A proline on one of the target's helices lay at the centre of the binding site, flanked by small residues and close to a phenylalanine on a neighbouring loop. The target was a thioredoxin domain-containing protein from a Dehalococcoidia bacterium, possibly one domain of the full protein, and the binder was a helical minibinder of 87 residues. All structures and binding effects described here were computed rather than measured, and may be mistaken.

Target sequence: MQVQEQSLTPAIGASAIRSENKTSKDVSDLEELTTDTDPDPNMYSITIAEALDQNKPLLVTFSTPAYCQSATCGPQLGVVKDLKSSHSSDMNFLHIEVYDNPDEIQGDLTRGKISPTLTEWGLRTEPWTFVVDAEGLVQAKFEGFVGPEDLELAIQAVLQ

Starting binder sequence: SVINLLARADFFKYFQRYLQKFLEKFEKRLENGNFSEEDLEWFEKNMQIYGEYLKENPELVTEEQIELFKKMQEVAAELEEKLKERQ

In silico complex, binder last:
């Protein structure tokens, strides 16, 4: 008998976790940070903790575009990138790759190591998207695919 | 489930865009000899998903969608041939 341990994601109204995730400052190439075939460098430039210190809203999305079993990670990151293009002056957008060593996988998932950031946030599935207000409180969270209209509504709620 | 998501126009738009971007980047990799059996598995999985959408929604299928599927089939066939040449 197994108990599902998945329910420990940050709650609505709780403080976002001040993760010290790897960024482009820690690596030589974005392929060390993400499996996204078309990464936006500005989504990897600061940690979640650093974003929270800016006192701006934050959208953080967790996924693995190349290895996502649900086939929804690529589409979800596309939605996030479109919304970033509309809101990047007003908030931070970060992508956290599911795998800590994405460049070492080379098609063999047994070589993959789950990012400590996913473990810290209690995530056992992907993708996940969190919308955090300027005070650092989680105001929306989505497991799986969320469309641009619903995600825009969550963004507007934290921009007010 | 992914099948239910494919019926949503918003999900399908982004799924198709993801497939198009992956394919564009992969063709460069194919030219440079940078490919593997895992790439063939990617094509098999995603062509199955996309092909199921086209089969189940014939009134909604556009020529652009058919051309994307055909292009994926062509690239996957070329990839499979190149993988055999390495044996």
């Amino acid at each position: 008998m197994q108990v599902q341990e998945q329910s420990l994601t940050p709650a609505i109204g709780a403080s976002a976790i001040r993760s010290e995730n790897k960024t482009s400052k820690d690596v030589s190439d974005l392929e060390e940070l993400t499996t996204d075939t078309d990464p936006d460098p500005n989504m990897y430039s600061i940690t979640i903790a650093e974003a929270l210190d800016q006192n701006k809203p934050l959208l953080v999305t967790f996924s693995t575009p190349a290895y996502c079993q649900s086939a929804t990670c690529g589409p979800q990151l596309g939605v996030v990138k479109d919304l970033k293009s509309s809101h990047s002056s007003d908030m931070n957008f970060l992508h956290i790759e599911v795998y800590d060593n994405p460049d070492e996988i080379q098609g063999d998932l047994t070589r993959g190591k789950i990012s400590p950031t996913l473990t810290e946030w209690g995530l056992r599935t992907e993708p996940w998207t969190f919308v955090v207000d300027a005070e650092g409180l989680v105001q929306a969270k989505f497991e799986g695919f969320v469309g641009p209209e619903d995600l825009e509504l969550a963004i507007q709620a934290v921009l007010q | 489930s992914v099948i239910n998501l494919l019926a949503r126009a918003d999900f399908f738009k982004y799924f198709q865009r993801y497939l198009q971007k992956f394919l564009e980047k992969f063709e460069k990799r194919l030219e440079n000899g940078n490919f593997s059996e895992e790439d063939l598995e990617w094509f098999e999985k995603n062509m199955q998903i996309y092909g199921e959408y086209l089969k189940e929604n014939p009134e909604l299928v556009t020529e652009e969608q058919i051309e994307l599927f055909k292009k994926m089939q062509e690239v996957a066939a070329e990839l499979e041939e190149k993988l055999k040449e390495r044996q």

The binder's first helix laid Phe11, Tyr14, Phe15 and Tyr18 around that proline, the target's Pro75, while its second helix approached the target loops bearing Cys68 and Gly107. Each trial was made on the best design so far, called the baseline, and compared with it.

## Trial 1: position 11

The predicted effect of Phe11Ile was a decrease in binding, and the swap was discarded. The binder's Phe11 had spanned the target's Thr72, Pro75 and Phe145, whereas isoleucine reached only Phe145. The binder's Val2 and Leu6 picked up contacts in the vacated area, but a shorter, branched side chain apparently could not replace the broad ring.

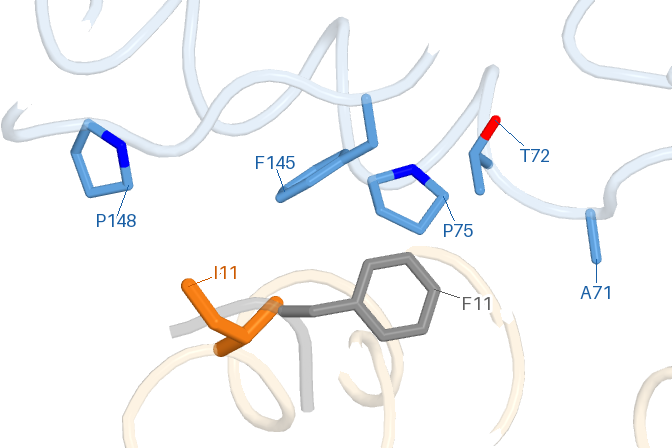
Phe11Ile near the target's Thr72, Pro75 and Phe145, with the old side chain gray, the new one orange and target residues blue. These views use one predicted model apiece and draw its polar contacts as dashes; the discussion ignores those that don't recur across predictions.

## Trial 2: positions 10 and 14

The Asp10Thr/Tyr14Lys variant was dropped, being predicted to bind far worse. No reliable bound arrangement emerged. The binder's Asp10 had only grazed the target, but Tyr14 had covered target residues Pro75, Gly78, Val79, Asp82 and Pro148 and hydrogen-bonded to Asp82. Losing that ring was the likelier cause, although the swaps were not separated.

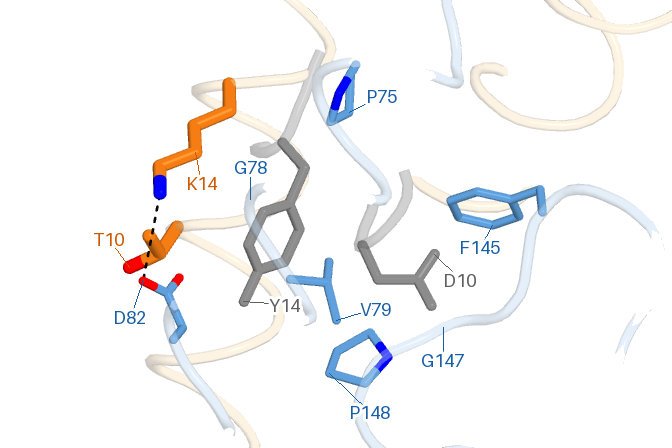
Asp10Thr/Tyr14Lys with the target's Pro75, Val79, Asp82, Phe145 and Pro148.

## Trial 3: position 22

The binder with Phe22Gln was comparable to the baseline in predicted binding and was not adopted. Phenylalanine had rested against the target's Thr37; glutamine kept that contact and added a hydrogen bond. This polar edge of the site seemed to accept either a ring or an amide.

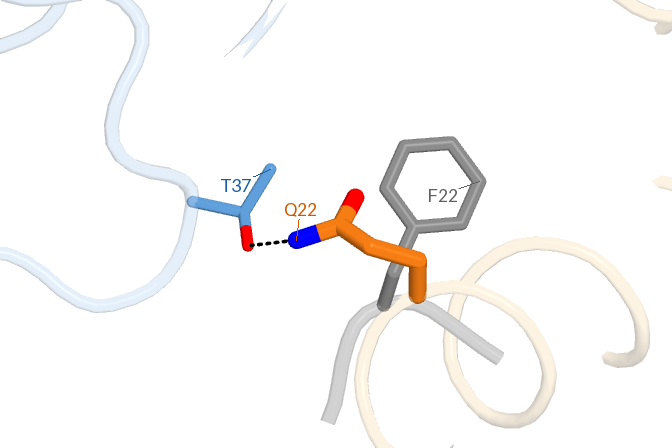
Phe22Gln beside the target's Thr37.

## Trial 4: positions 14 and 25

For Tyr14His/Lys25Asp, the computed change in binding was a large decrease, and the pair was rejected. The variant could not be placed on the target with confidence. Histidine is smaller and more polar than tyrosine and may have filled its seat poorly, while aspartate put a negative charge where the binder's Lys25 had formed a salt bridge with the target's Asp38. Either swap could have contributed.

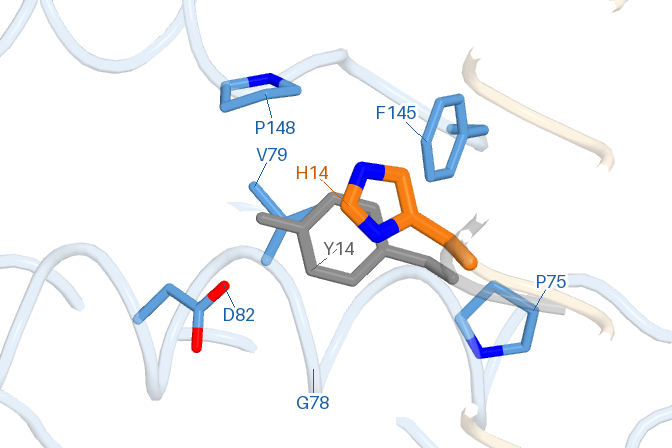
Tyr14His, laid onto the earlier design's pose, with the target's Pro75, Val79, Asp82 and Pro148.

## Trial 5: positions 2 and 11

The Val2Ile/Phe11Glu variant was set aside, with much weaker binding expected. Its position on the target was uncertain. The first swap was conservative, at a residue that merely brushed the target's Ser70. The second brought a carboxylate to the largely nonpolar patch of Thr72, Pro75 and Phe145, where shedding water would be costly, and probably did more harm.

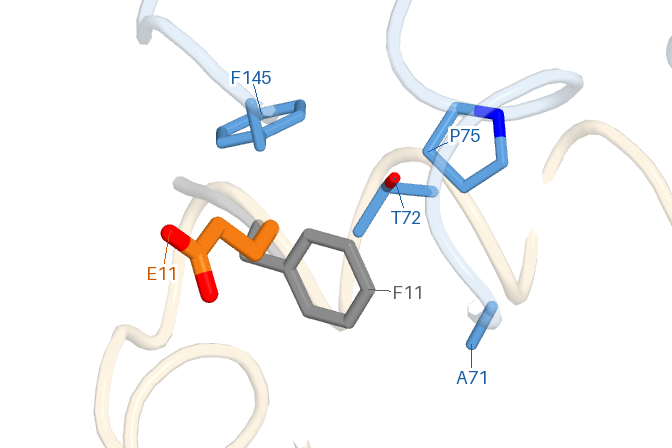
Phe11Glu with the target's Ala71, Thr72, Pro75 and Phe145.

## Trial 6: position 19

With Leu19Asn, the binder was predicted to match the baseline, which stayed in place. Neither residue made lasting contact with the target, consistent with the neutral result. Elsewhere, the binder's Lys45 traded its hydrogen bond to the backbone of the target's Cys68 for one to Gln69.

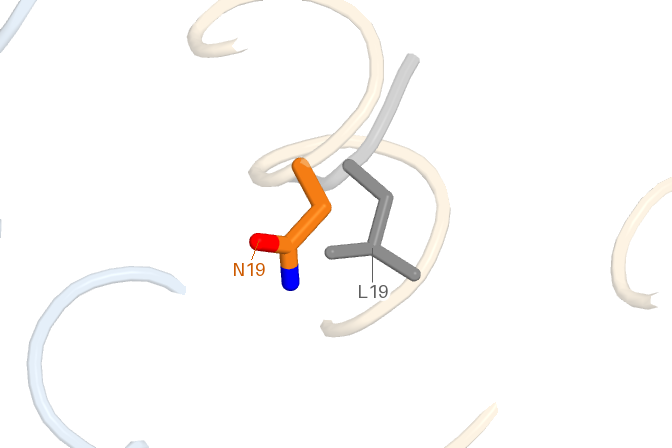
Leu19Asn, with no target residue close enough to be drawn.

## Trial 7: positions 17 and 45

Arg17Met/Lys45Glu produced essentially no change in predicted binding and was not retained. The binder's Arg17 had formed a salt bridge with the target's Asp82 and a hydrogen bond to the Gly78 backbone, whereas methionine only skimmed Asp82. Glutamate at 45 lost the bond to the target's Cys68. These polar links may have been worth little, since water competes for such partners.

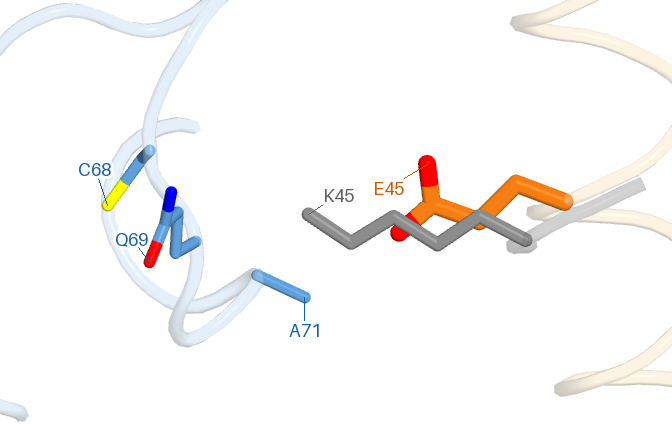
Lys45Glu near the target's Cys68, Gln69 and Ala71.

## Trial 8: position 38

The Glu38Asn variant offered neither gain nor loss in modelled binding, so the baseline stood. On the binder's second helix, Glu38 had lain against the target's Gly107, and asparagine touched Tyr67 as well. Removing the charge and adding this contact were evidently not enough to matter.

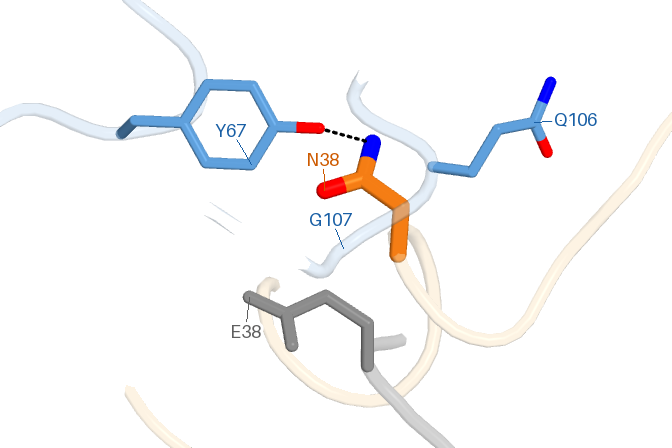
Glu38Asn with the target's Tyr67, Gln106 and Gly107.

## Trial 9: positions 38 and 45

The binder with Glu38Gln/Lys45Gln was predicted to bind more strongly and became the baseline. Gln38 added the target's Tyr67 to the existing Gly107 contact, while Gln45 hydrogen-bonded to the backbone of Gln69 in place of Cys68. Long, neutral amides may have suited these loops, but neither swap could be credited alone. Asparagine at 38 had reached the same target residues without benefit.

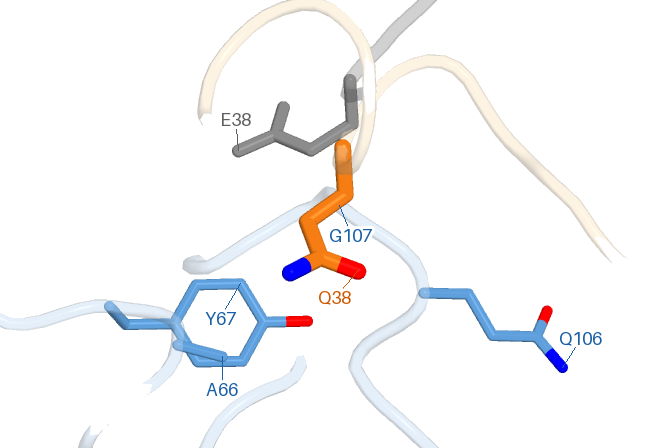
Glu38Gln with the target's Ala66, Tyr67, Gln106 and Gly107.

## Trial 10: position 18

The predicted effect of Tyr18Trp was an increase in binding, and the swap was carried forward. Tryptophan gave up the tyrosine's hydrogen bond to the backbone of the target's Pro65 but stayed against Gly74 and Pro75. Glycine leaves the helix backbone exposed, and the larger ring plausibly covered this flat surface better. Surrounding contacts also shifted: the binder's Phe22 moved from Thr37 to Ala66, Asn34 met Gln106, and Gln38 left Tyr67 and Gly107.

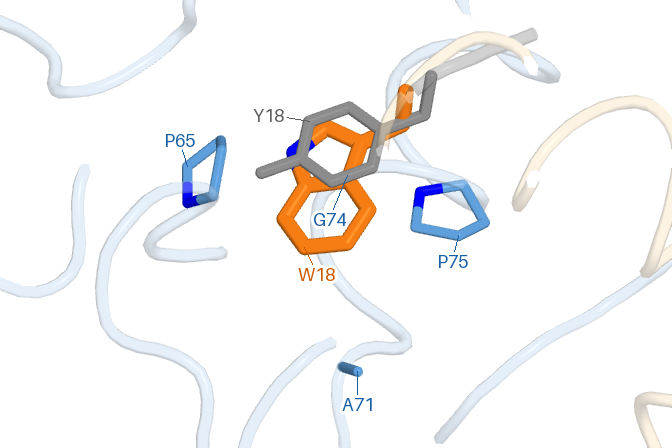
Tyr18Trp with the target's Pro65, Ala71, Gly74 and Pro75.

## Trial 11: positions 17 and 38

The Arg17Lys/Gln38Val variant was predicted to bind worse and was dropped. Lysine did not maintain the salt bridge to the target's Asp82. The binder's Gln38 had by then settled against the target's Leu109, hydrogen-bonding to its backbone, which a valine side chain cannot do. Since Arg17 had been replaced without net cost in trial 7, suspicion fell more on valine, though neither swap was isolated.

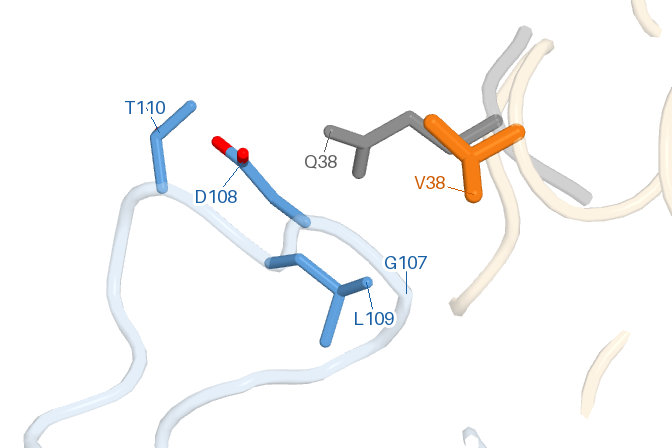
Gln38Val with the target's Gly107, Asp108, Leu109 and Thr110.

## Trial 12: positions 14 and 15

The binder with Tyr14Ile/Phe15Asn fell far below the baseline in predicted binding and was discarded. No dependable model of the complex was obtained. Both original rings had touched the target's Pro75, and Tyr14 had also bonded to Asp82. Removing them together probably stripped much of the nonpolar cover from the target helix.

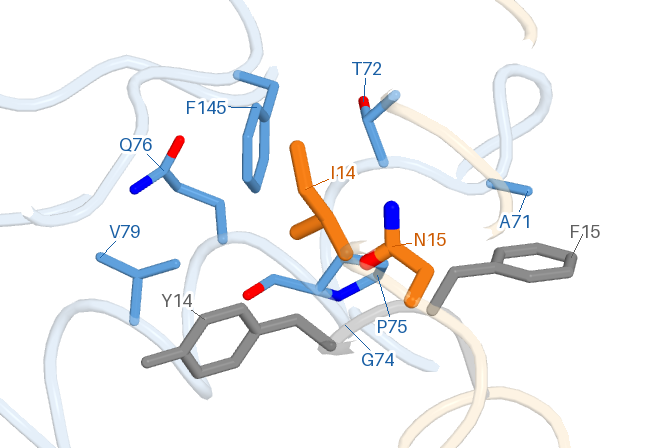
Tyr14Ile/Phe15Asn, laid onto the earlier design's pose, with the target's Thr72, Pro75, Val79 and Phe145.

## Trial 13: positions 5 and 25

For Leu5Asn/Lys25Asn, the computed change in binding was negligible, and the pair was not kept. Position 5 lost its contact with the target's Phe145, as did the binder's Arg8, while Asn25 leaned on the target's Thr37 as lysine had. The binder's Arg17 regained its bond to the Gly78 backbone. The contacts made by the start of the first helix thus appeared dispensable.

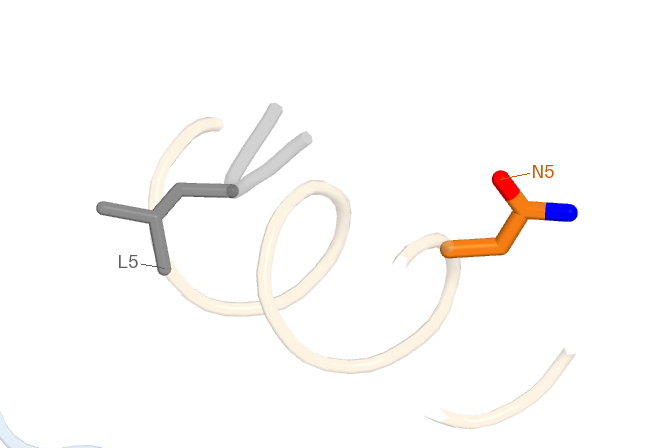
Leu5Asn, with the old binder laid onto the new pose and no target residue close enough to be drawn.

## Trial 14: positions 11 and 15

The Phe11Met/Phe15Val variant was rejected, with far weaker binding expected. Like isoleucine before it, methionine at 11 held the target's Phe145 but lost Thr72 and Pro75. Val15 still touched Pro75, while the binder's Val2, Leu5 and Arg8 lost their contacts. Both replacements were hydrophobic, which suggested that ring size and shape mattered beyond nonpolar character.

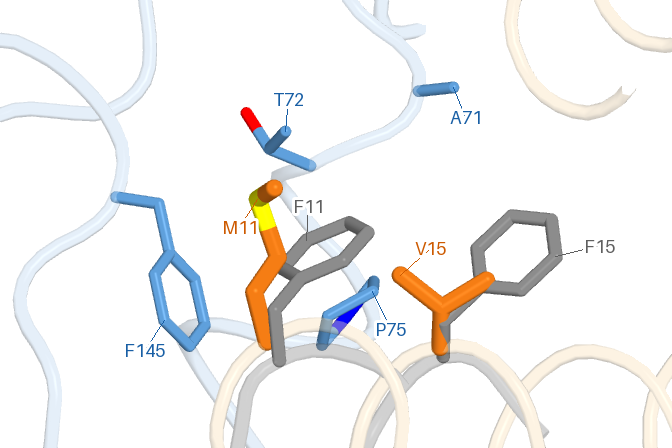
Phe11Met/Phe15Val with the target's Ala71, Thr72, Pro75 and Phe145.

## Trial 15: positions 5 and 49

With Leu5Arg/Ile49Asp, the binder was predicted to outperform the baseline and replaced it. Arginine lost the leucine's contact with the target's Phe145, and position 49 had no persistent target contact before or after. Elsewhere, the binder's Asp10 settled against Phe145, Phe11 extended to Ala71, and Arg17 bonded to the Gly78 backbone, while Val2, Arg8 and Phe22 lost contacts. The binder may have seated differently, but the swapped residues' own contacts did not explain the gain.

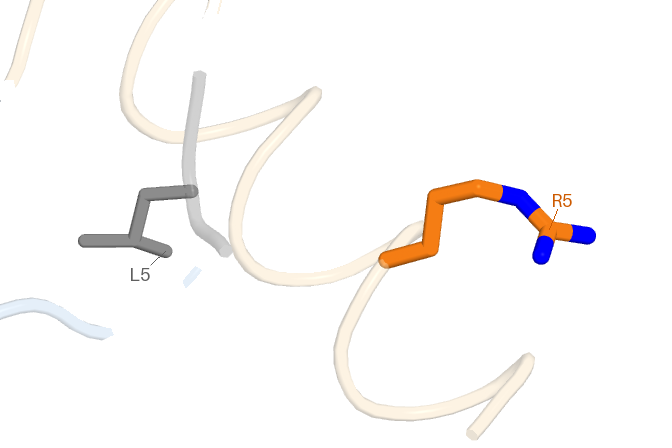
Leu5Arg, with the old binder laid onto the new pose and no target residue close enough to be drawn.

## Trial 16: positions 25 and 42

The predicted effect of Lys25Tyr/Trp42His was a large decrease in binding, and the pair was abandoned. Tyrosine kept the target's Thr37 and added Ala66. The binder's Trp42 had lain across the target's Gln69 and Ala71 and hydrogen-bonded to the Cys68 backbone; histidine touched only Gln69, bonding to its backbone instead. The smaller ring was the more plausible culprit, although the bulk of Tyr25 could not be excluded.

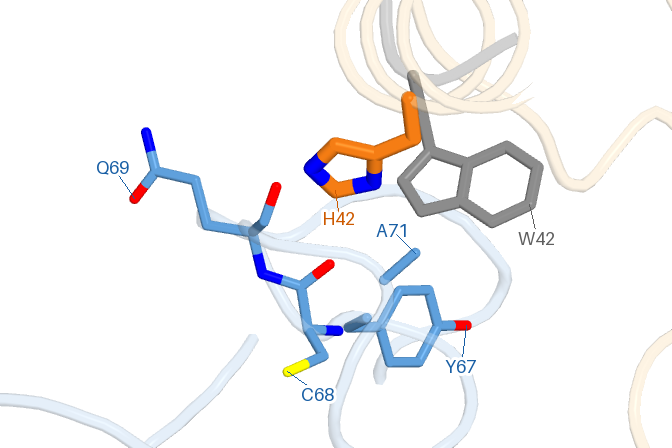
Trp42His with the target's Tyr67, Cys68, Gln69 and Ala71.

## Trial 17: position 45

The Gln45Lys variant brought no gain and no loss in predicted binding, so glutamine stayed. Neither it nor the restored lysine engaged the target consistently. Whatever Gln45 had contributed in trial 9, it seemed unnecessary in this later design.

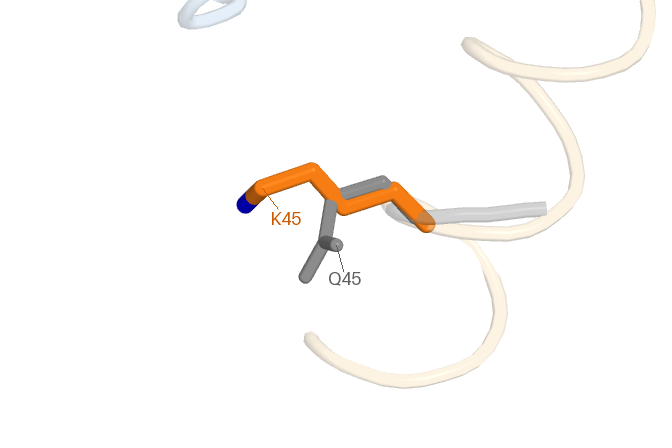
Gln45Lys, with no target residue close enough to be drawn.

## What the target favored

The best design was the baseline established in trial 15, carrying Leu5Arg/Tyr18Trp/Glu38Gln/Lys45Gln/Ile49Asp. It was predicted to bind far better than the starting design, with a confidently modelled interface.

Final binder sequence: SVINRLARADFFKYFQRWLQKFLEKFEKRLENGNFSEQDLEWFEQNMQDYGEYLKENPELVTEEQIELFKKMQEVAAELEEKLKERQ

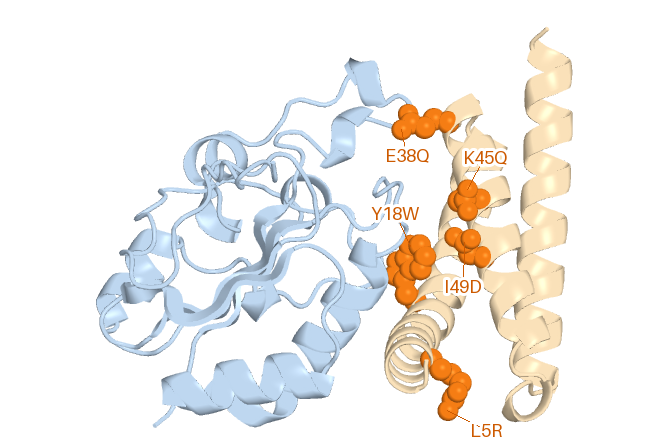
The final complex, with the target pale blue, the binder pale orange and side chains that differ from the start shown as orange spheres.

The predictions favored a cluster of aromatic side chains around the target's Pro75. On the binder, this meant phenylalanine at 11 to bridge Thr72, Pro75 and Phe145, tyrosine at 14 to cover the helix and bond to Asp82, phenylalanine at 15, and tryptophan at 18 over Gly74 and Pro75. Trp42 added a further ring against the Cys68 to Ala71 loop. Single swaps supported the choices at 11 and 18, whereas the evidence for 14, 15 and 42 came only from paired swaps.

Around this core, the predictions leaned toward a neutral glutamine at binder position 38, whose target partner shifted from design to design and ended as Gln69. Positions 5, 19, 22 and 45 tolerated polar residues, and the salt bridge from the binder's Arg17 did not appear essential. What the predictions argued against was shrinking the central rings or replacing them with aliphatic, polar or charged side chains: every variant that did so was expected to bind worse, most of them by a wide margin.